A lysine stands out from one helix of the target, an SCO family protein from Acidocella sp., offering a positive charge beside a patch of greasy side chains. Facing it is a helical minibinder of 63 residues. Every structure and change in binding described here comes from computation, and none has been measured.

Target sequence: MRRSFALLAALLLAAAHTARAQSAISVPDPSFGGNFTLLTSANMPVTLQNFHGTNLVLTFGASPPALARLAQALSLADPSGEKIRAALITTAPVTPPPRVTLLSGPAPAVRQAAAEYNATNPVLATKLFYFLGPTGKFIALIPTSLTPGQMAGQLKRLSR

Starting binder: DEEEEEDVLLAILLLALGFIKKHGTPEEKREFKRLLEEAMKTVKSPDFLESLEAIYEVFFENE

Co-folded model of the target and the binder:
């Protein structure tokens, strides 16, 4: 068992290096995803159910430049805005770009949401977008460092 | 781009640890912990090391 576990880890790291052209990464049934109850800027409660029927991109701490790249990618991949929605989950007093919904709330609720996505550490929260299917199921991670064009390509592929 | 490659590797490692957290035996979890500790000693990139330390915190220090 030890050799096969170490081999699996080495294979995953090597496969990531050789398969980087895809840029969005998924595995079957990982410990990612979960519901939340948070507040819009209008103090209205929302849950993951409110996004049912569209794909959803979550971020727990992407920088303003990364959010701008995401907004550009969404305009390229989903110009009508009907297929893919996006939300920033944070207690920080920020104004995201138009395609990104701000979700906030009490600090424990924001932390609980981040914990469901293994995003409680700020370093990880800045580096990854979390891509969910139309039923709210976690599908993939997307690096925030992608260019808008690369990111749009992944959004199109994942939202098929 | 080396940063993009590191971020892809980071995503894969994070997902693998999410899989191990949910499906791994105690022995498998200990072995992944040990492998991550060894990687943290070997990696030269300061940014990637910071990311590996963040993963370690999420999966092995706060449970």
């Amino acid at each position: 068992m030890r050799r096969s576990f170490a081999l699996l880890a080495a294979l995953l790291l090597a496969a990531a290096h050789t398969a980087r052209a895809q840029s969005a990464i998924s595995v079957p049934d990982p410990s990612f995803g979960g519901n939340f109850t948070l507040l819009t800027s209008a103090n209205m409660p929302v849950t993951l159910q409110n996004f049912h029927g569209t794909n959803l991109v979550l971020t727990f701490g992407a920088s303003p430049p990364a959010l701008a790249r995401l907004a550009q990618a969404l305009s390229l991949a989903d110009p009508s805005g009907e297929k893919i929605r996006a939300a920033l989950i944070t207690t920080a007093p920020v104004t995201p770009p138009p395609r990104v919904t701000l979700l906030s709330g009490p600090a424990p609720a924001v932390r609980q949401a981040a914990a469901e996505y293994n995003a409680t550490n700020p370093v990880l929260a800045t580096k990854l977008f979390y891509f969910l299917g139309p039923t709210g199921k976690f599908i993939a991670l997307i690096p925030t460092s992608l260019t808008p064009g690369q990111m749009a390509g992944q959004l199109k592929r994942l939202s098929r | 781009d080396e940063e993009e490659e590191e971020d892809v590797l980071l995503a894969i490692l994070l997902l693998a640890l999410g899989f191990i957290k949910k499906h791994g035996t105690p022995e498998e979890k200990r072995e992944f912990k040990r492998l991550l500790e060894e990687a943290m000693k070997t990696v030269k990139s300061p940014d990637f090391l910071e990311s590996l330390e963040a993963i370690y915190e999420v999966f092995f220090e706060n449970e």

That lysine is the target's K127, initially paired with the binder's D7 and D47. The binder's first helix lies across target residues I25, F32 and L141, while its third covers N118, N121, V123 and L124. Each mutant is made from, and compared with, the best design so far, called the parent.

## F59Y

The interface of F59Y is likely worse than the parent's. In the third helix, F59 rests against the target's N118, whereas tyrosine finds no lasting partner. Binder L14 also leaves target L141, and binder G18 loses its backbone hydrogen bond to target S31. The added hydroxyl may be awkward to accommodate here.

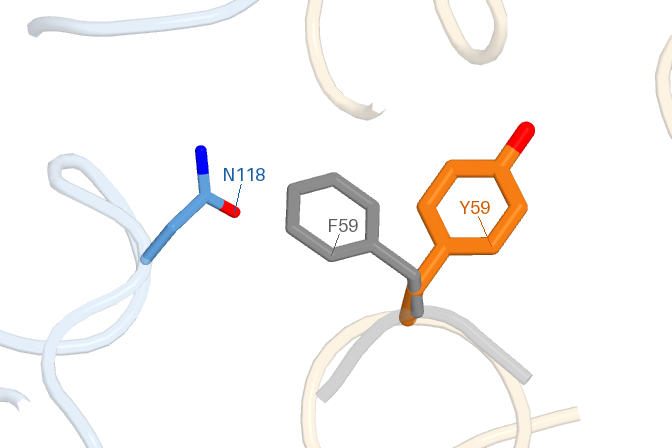
F59Y beside target N118, with the old side chain gray, the new one orange and target residues blue, as in all close-ups. Dashes in these pictures mark polar contacts in a single prediction; the text counts only contacts that most of the models share.

## G18Q

G18Q is predicted to be a far looser binder. Glycine lets the first helix approach closely enough for a backbone hydrogen bond with the target's S31. With glutamine, no reliable binding arrangement emerges, which suggests there is little room for its side chain.

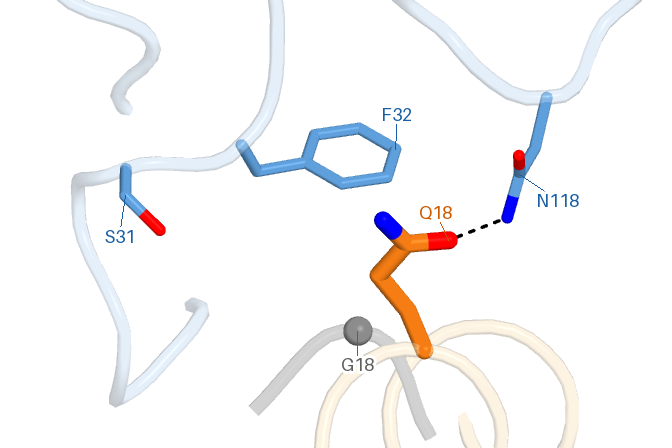
G18Q with target S31, F32 and N118.

## E5R

The E5R mutant brings no appreciable predicted gain or loss. Early in the first helix, glutamate lies against the target's R20, while arginine has no consistent partner. Binder A16 and I20 pick up target L12 and L8, respectively. Charge at position 5 appears to matter little.

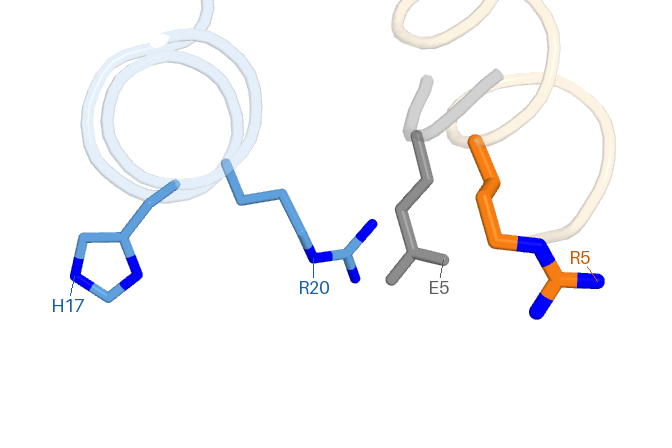
E5R with target H17 and R20.

## K22E and E31M

One would expect K22E with E31M to bind much more weakly. Binder K22 touches the target's S31 and forms a salt bridge with D29, while E31, in the second helix, has no regular contact. The mutant cannot be placed with confidence. Repulsion between the new glutamate and D29 is plausible, but the methionine may contribute too.

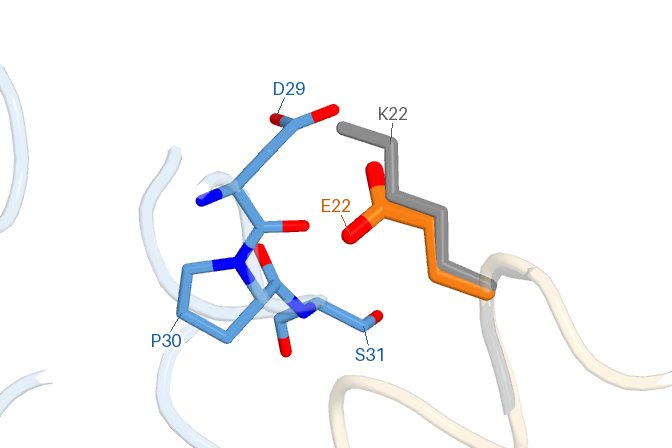
K22E near target D29, P30 and S31, with the mutant laid onto the parent's pose.

## I12A and A16G

I12A with A16G seems neutral for predicted binding. In the first helix, position 12 trades the target's I25 for L12, and position 16, previously free, just grazes target A15. The isoleucine's packing appears replaceable.

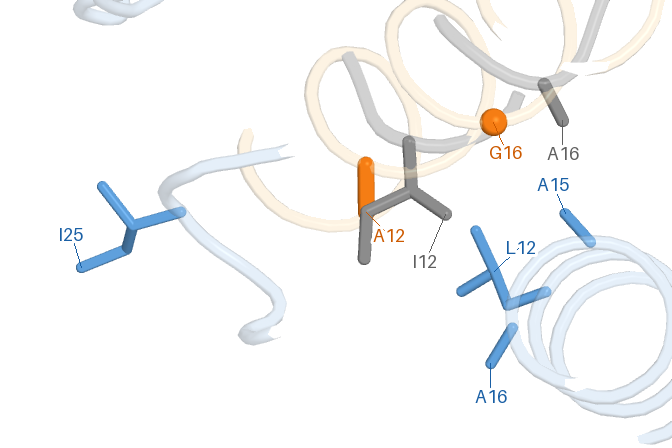
I12A and A16G with target L12, A15, A16 and I25.

## L9P and E28K

The modelled effect of L9P with E28K is a large drop in binding, with no dependable pose. Binder L9 only brushes the target's A16, and E28 holds no contact, so lost contacts explain little. Proline may disrupt the first helix, though the charge reversal in the second cannot be excluded.

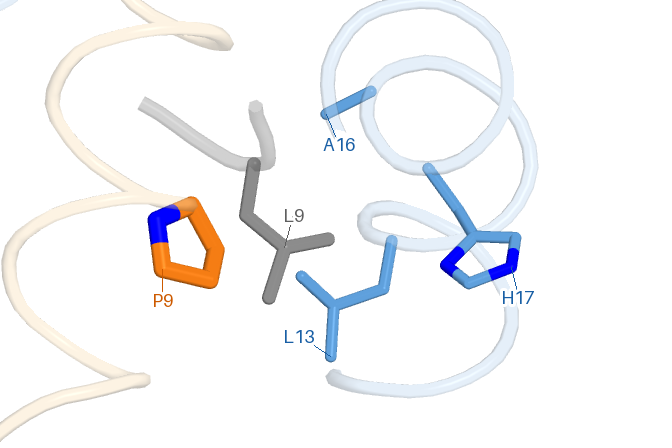
L9P with target L13, A16 and H17.

## L15F and F59G

L15F with F59G likely gives a worse interface. Binder L15 nestles among the target's I25, S26, V27, P30, F32, F138 and L141, of which phenylalanine keeps only V27 and F138. Glycine at 59 gives up target N118, and the backbone bond from binder G18 disappears. Either a poorly fitting ring at 15 or the missing ring at 59 could be responsible.

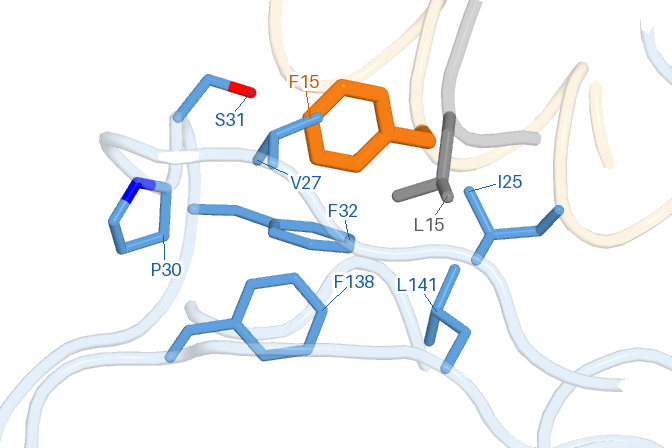
L15F with target I25, V27, P30, S31, F32, F138 and L141.

## K21M and E28D

K21M with E28D is likely to bind far more loosely, and its placement is uncertain. In the parent, binder K21 leans on the target's S31, while E28 has no fixed partner. Removing one charge and shortening another side chain has an effect that these sparse contacts do not explain.

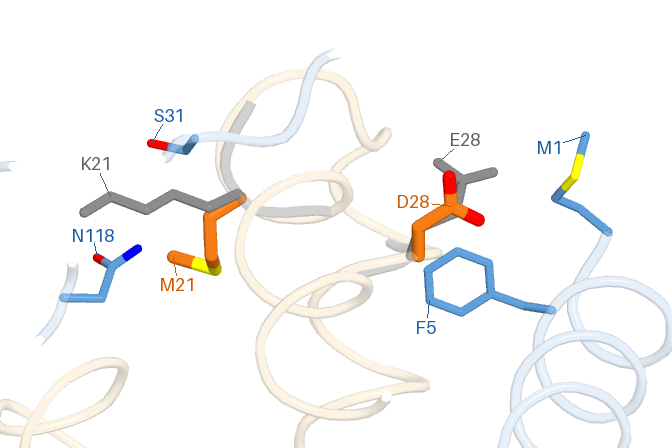
K21M and E28D near target M1, F5, S31 and N118, with the mutant laid onto the parent's pose.

## I12R and A16I

The I12R and A16I mutant is a keeper, with better predicted binding. Arginine leaves the target's I25 and only skims L12, against which the new isoleucine now packs. Binder E4 also gains a hydrogen bond to target Q150, and binder L14 reaches L128. Extra hydrophobic bulk at 16 may help, but neither mutation is tested alone. Both enter the parent.

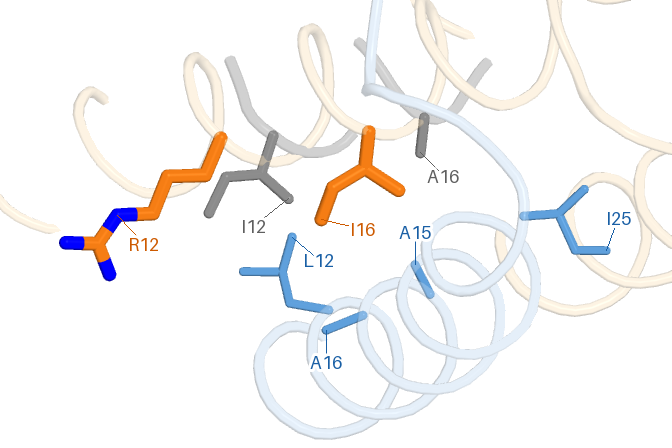
I12R and A16I with target L12, A15, A16 and I25.

## V8Y

One would expect V8Y to bind more tightly, and it becomes the parent. By now the first helix's V8 has no persistent contact, whereas tyrosine lies against the target's P143 and L146. Its long, flat side chain probably spans a gap that valine cannot, and aromatic rings pack well on proline.

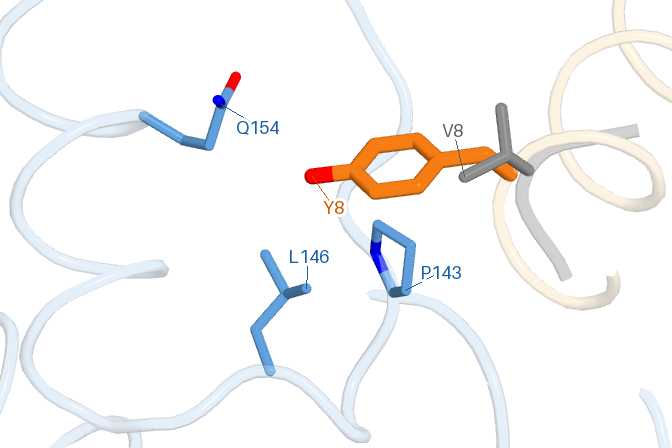
V8Y with target P143, L146 and Q154.

## G18L and S51Y

G18L with S51Y seems to hurt predicted binding badly, leaving no trustworthy pose. In the parent, G18 bonds to the backbone of target S31, and the third helix's S51 sits against target K127. Both replacements add bulk at close quarters. The earlier G18Q result makes leucine a suspect without clearing tyrosine.

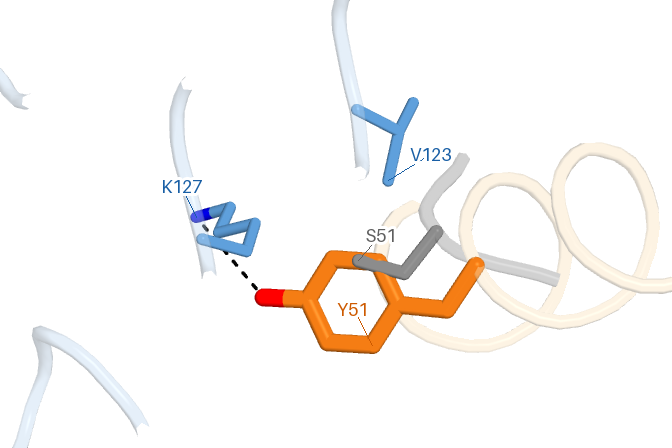
S51Y with target V123 and K127.

## E6K and A54Q

With E6K and A54Q, modelled binding is sharply reduced and no convincing complex forms. Binder E6 has no stable contact, but A54 tucks its methyl group among the target's N121, V123 and L124. Crowding by glutamine is the likelier cause, although the pair leaves this open.

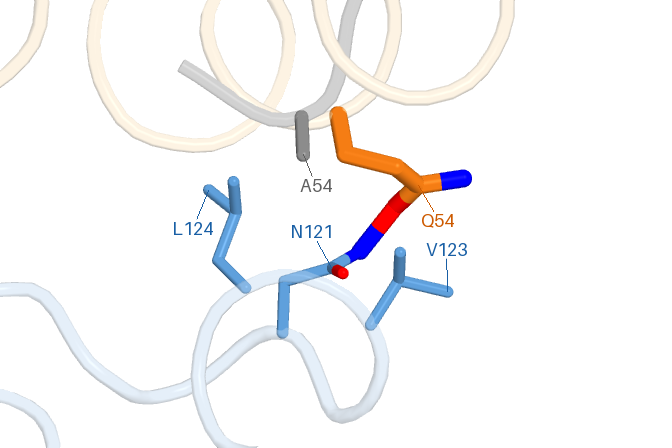
A54Q with target N121, V123 and L124.

## E5R and D47Y

The interface of E5R with D47Y is likely better, and both mutations are carried forward. Position 5 has no firm contact before or after. In the third helix, D47 has none in this parent, while tyrosine packs on the target's K127 and hydrogen bonds to it through the backbone.

Binder L9, L10 and F19 gain target A16, L128 and F5, respectively, while binder L14 and S51 stop packing on L128 and K127. Since E5R was neutral in the starting design, tyrosine is the likelier contributor.

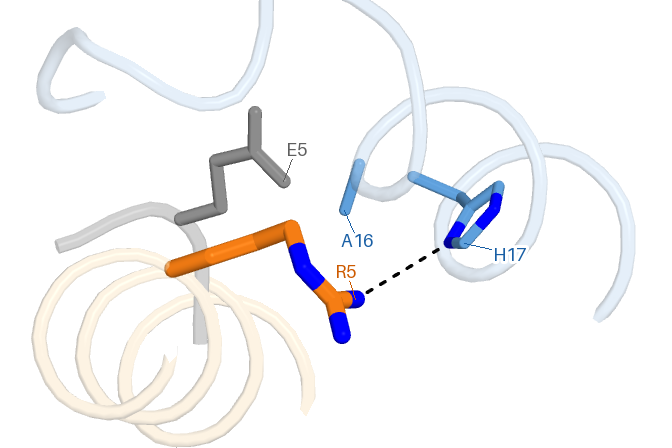
E5R with target A16 and H17.

## Y47S

Y47S is predicted to be a looser binder. Serine scarcely reaches the target's K127 and loses the backbone hydrogen bond. Binder E50 and S51 lose their salt bridge and hydrogen bond to that lysine, and binder L10 leaves target L128. A salt bridge regained by binder D7 does not make up the difference. The tyrosine ring probably supports the lysine's long hydrocarbon stem and positions it for other partners.

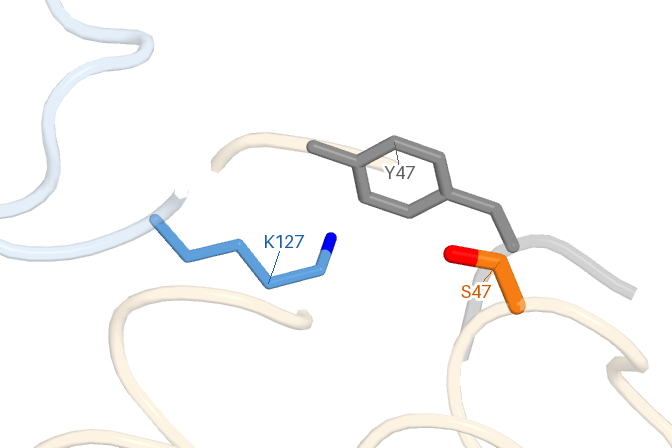
Y47S with target K127.

## A54L

The A54L mutant is dropped, with far worse predicted binding and no credible pose. Alanine fits against the target's N121, V123 and L124, and leucine apparently does not, despite being hydrophobic. Together with the glutamine mutant, this points to a size limit.

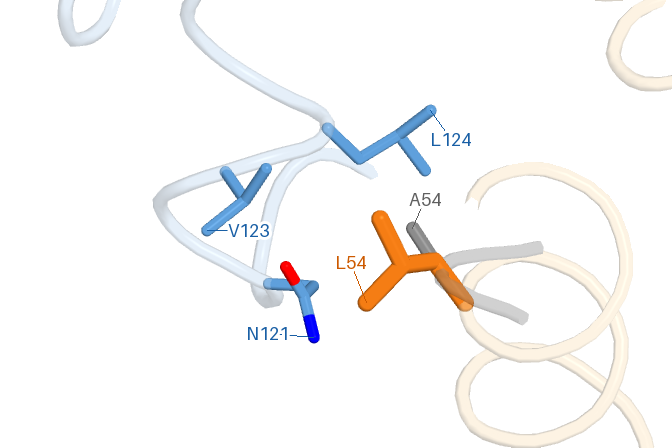
A54L with target N121, V123 and L124.

## R12K

One would expect R12K to bind about as tightly as the parent. Arginine now touches the target's A16, A21 and I25 and hydrogen bonds to the backbone of S23. Lysine keeps only I25, so the extra contacts seem to add little. The parent retains arginine.

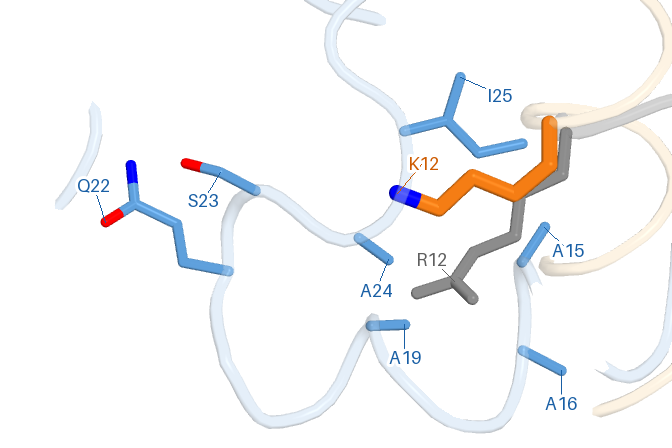
R12K with target A15, A16, A19, Q22, S23, A24 and I25.

## E4R and K21D

E4R with K21D seems to leave predicted binding about level, so neither is adopted. Arginine at 4 keeps the target's L146 and replaces a hydrogen bond to Q150 with packing. Aspartate at 21 loses lysine's contact with target S31 and hydrogen bond to N118, and nearby binder G18, F19 and K22 also shed contacts. These may be dispensable, or the mutations may offset each other.

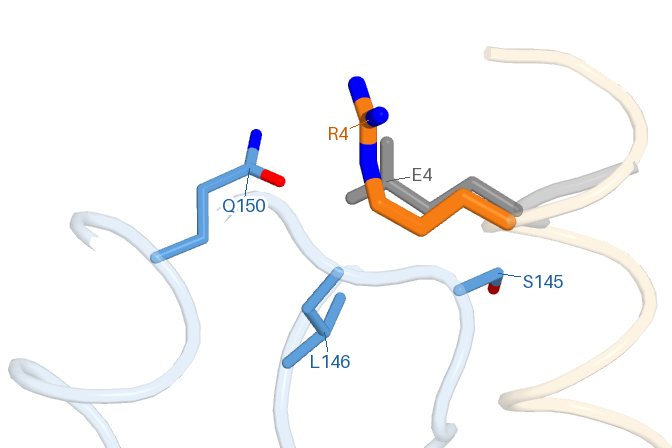
E4R with target S145, L146 and Q150.

## I55L

I55L improves modelled binding and is kept. Both isomers pack from the third helix onto the target's L124. Binder R5 gains target A19, while binder L14, G18 and F19 lose their contacts with L124, S31 and V27. The contacts do not explain the gain, though leucine's greater preference for helices may contribute.

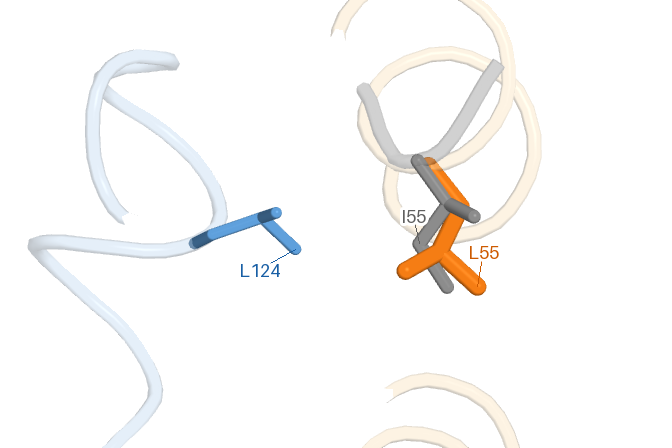
I55L with target L124.

## What the target wants

The best design carries E5R, V8Y, I12R, A16I, D47Y and I55L. It is predicted to bind far better than the start, with a confidently modelled interface.

Final binder: DEEEREDYLLARLLLILGFIKKHGTPEEKREFKRLLEEAMKTVKSPYFLESLEALYEVFFENE

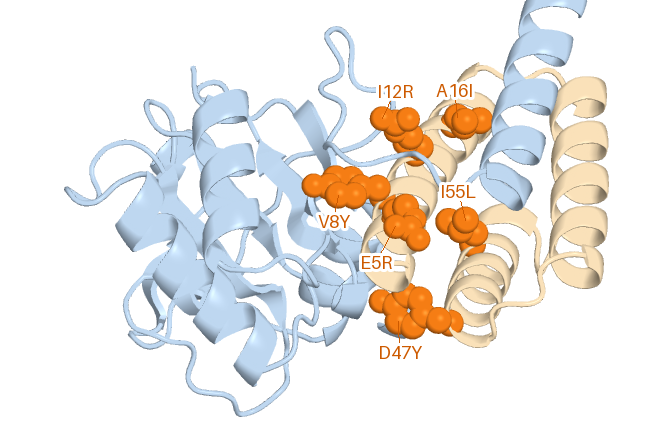
The whole final complex, with the target pale blue, the binder pale orange and side chains that differ from the start as orange spheres.

The predictions favor a hydrophobic face on the binder's first helix, with L10, A11, L14 and L15 covering the target's L124, L128, L141, F138 and F32. They favor tyrosine at 8, reaching target P143 and L146, and at 47, where it joins binder E50 and S51 around K127. In the third helix, leucine at 55 suits target L124, and phenylalanine at 59 suits N118 better than tyrosine does.

Small residues matter as much, with glycine preferred at 18 and alanine at 54. Binder positions 5 and 12 appear more forgiving. Above all, the predictions argue against added bulk at 18 or 54. On the weaker evidence of paired mutations, they also discourage proline in the first helix, phenylalanine at 15 and a negative charge facing the target's D29.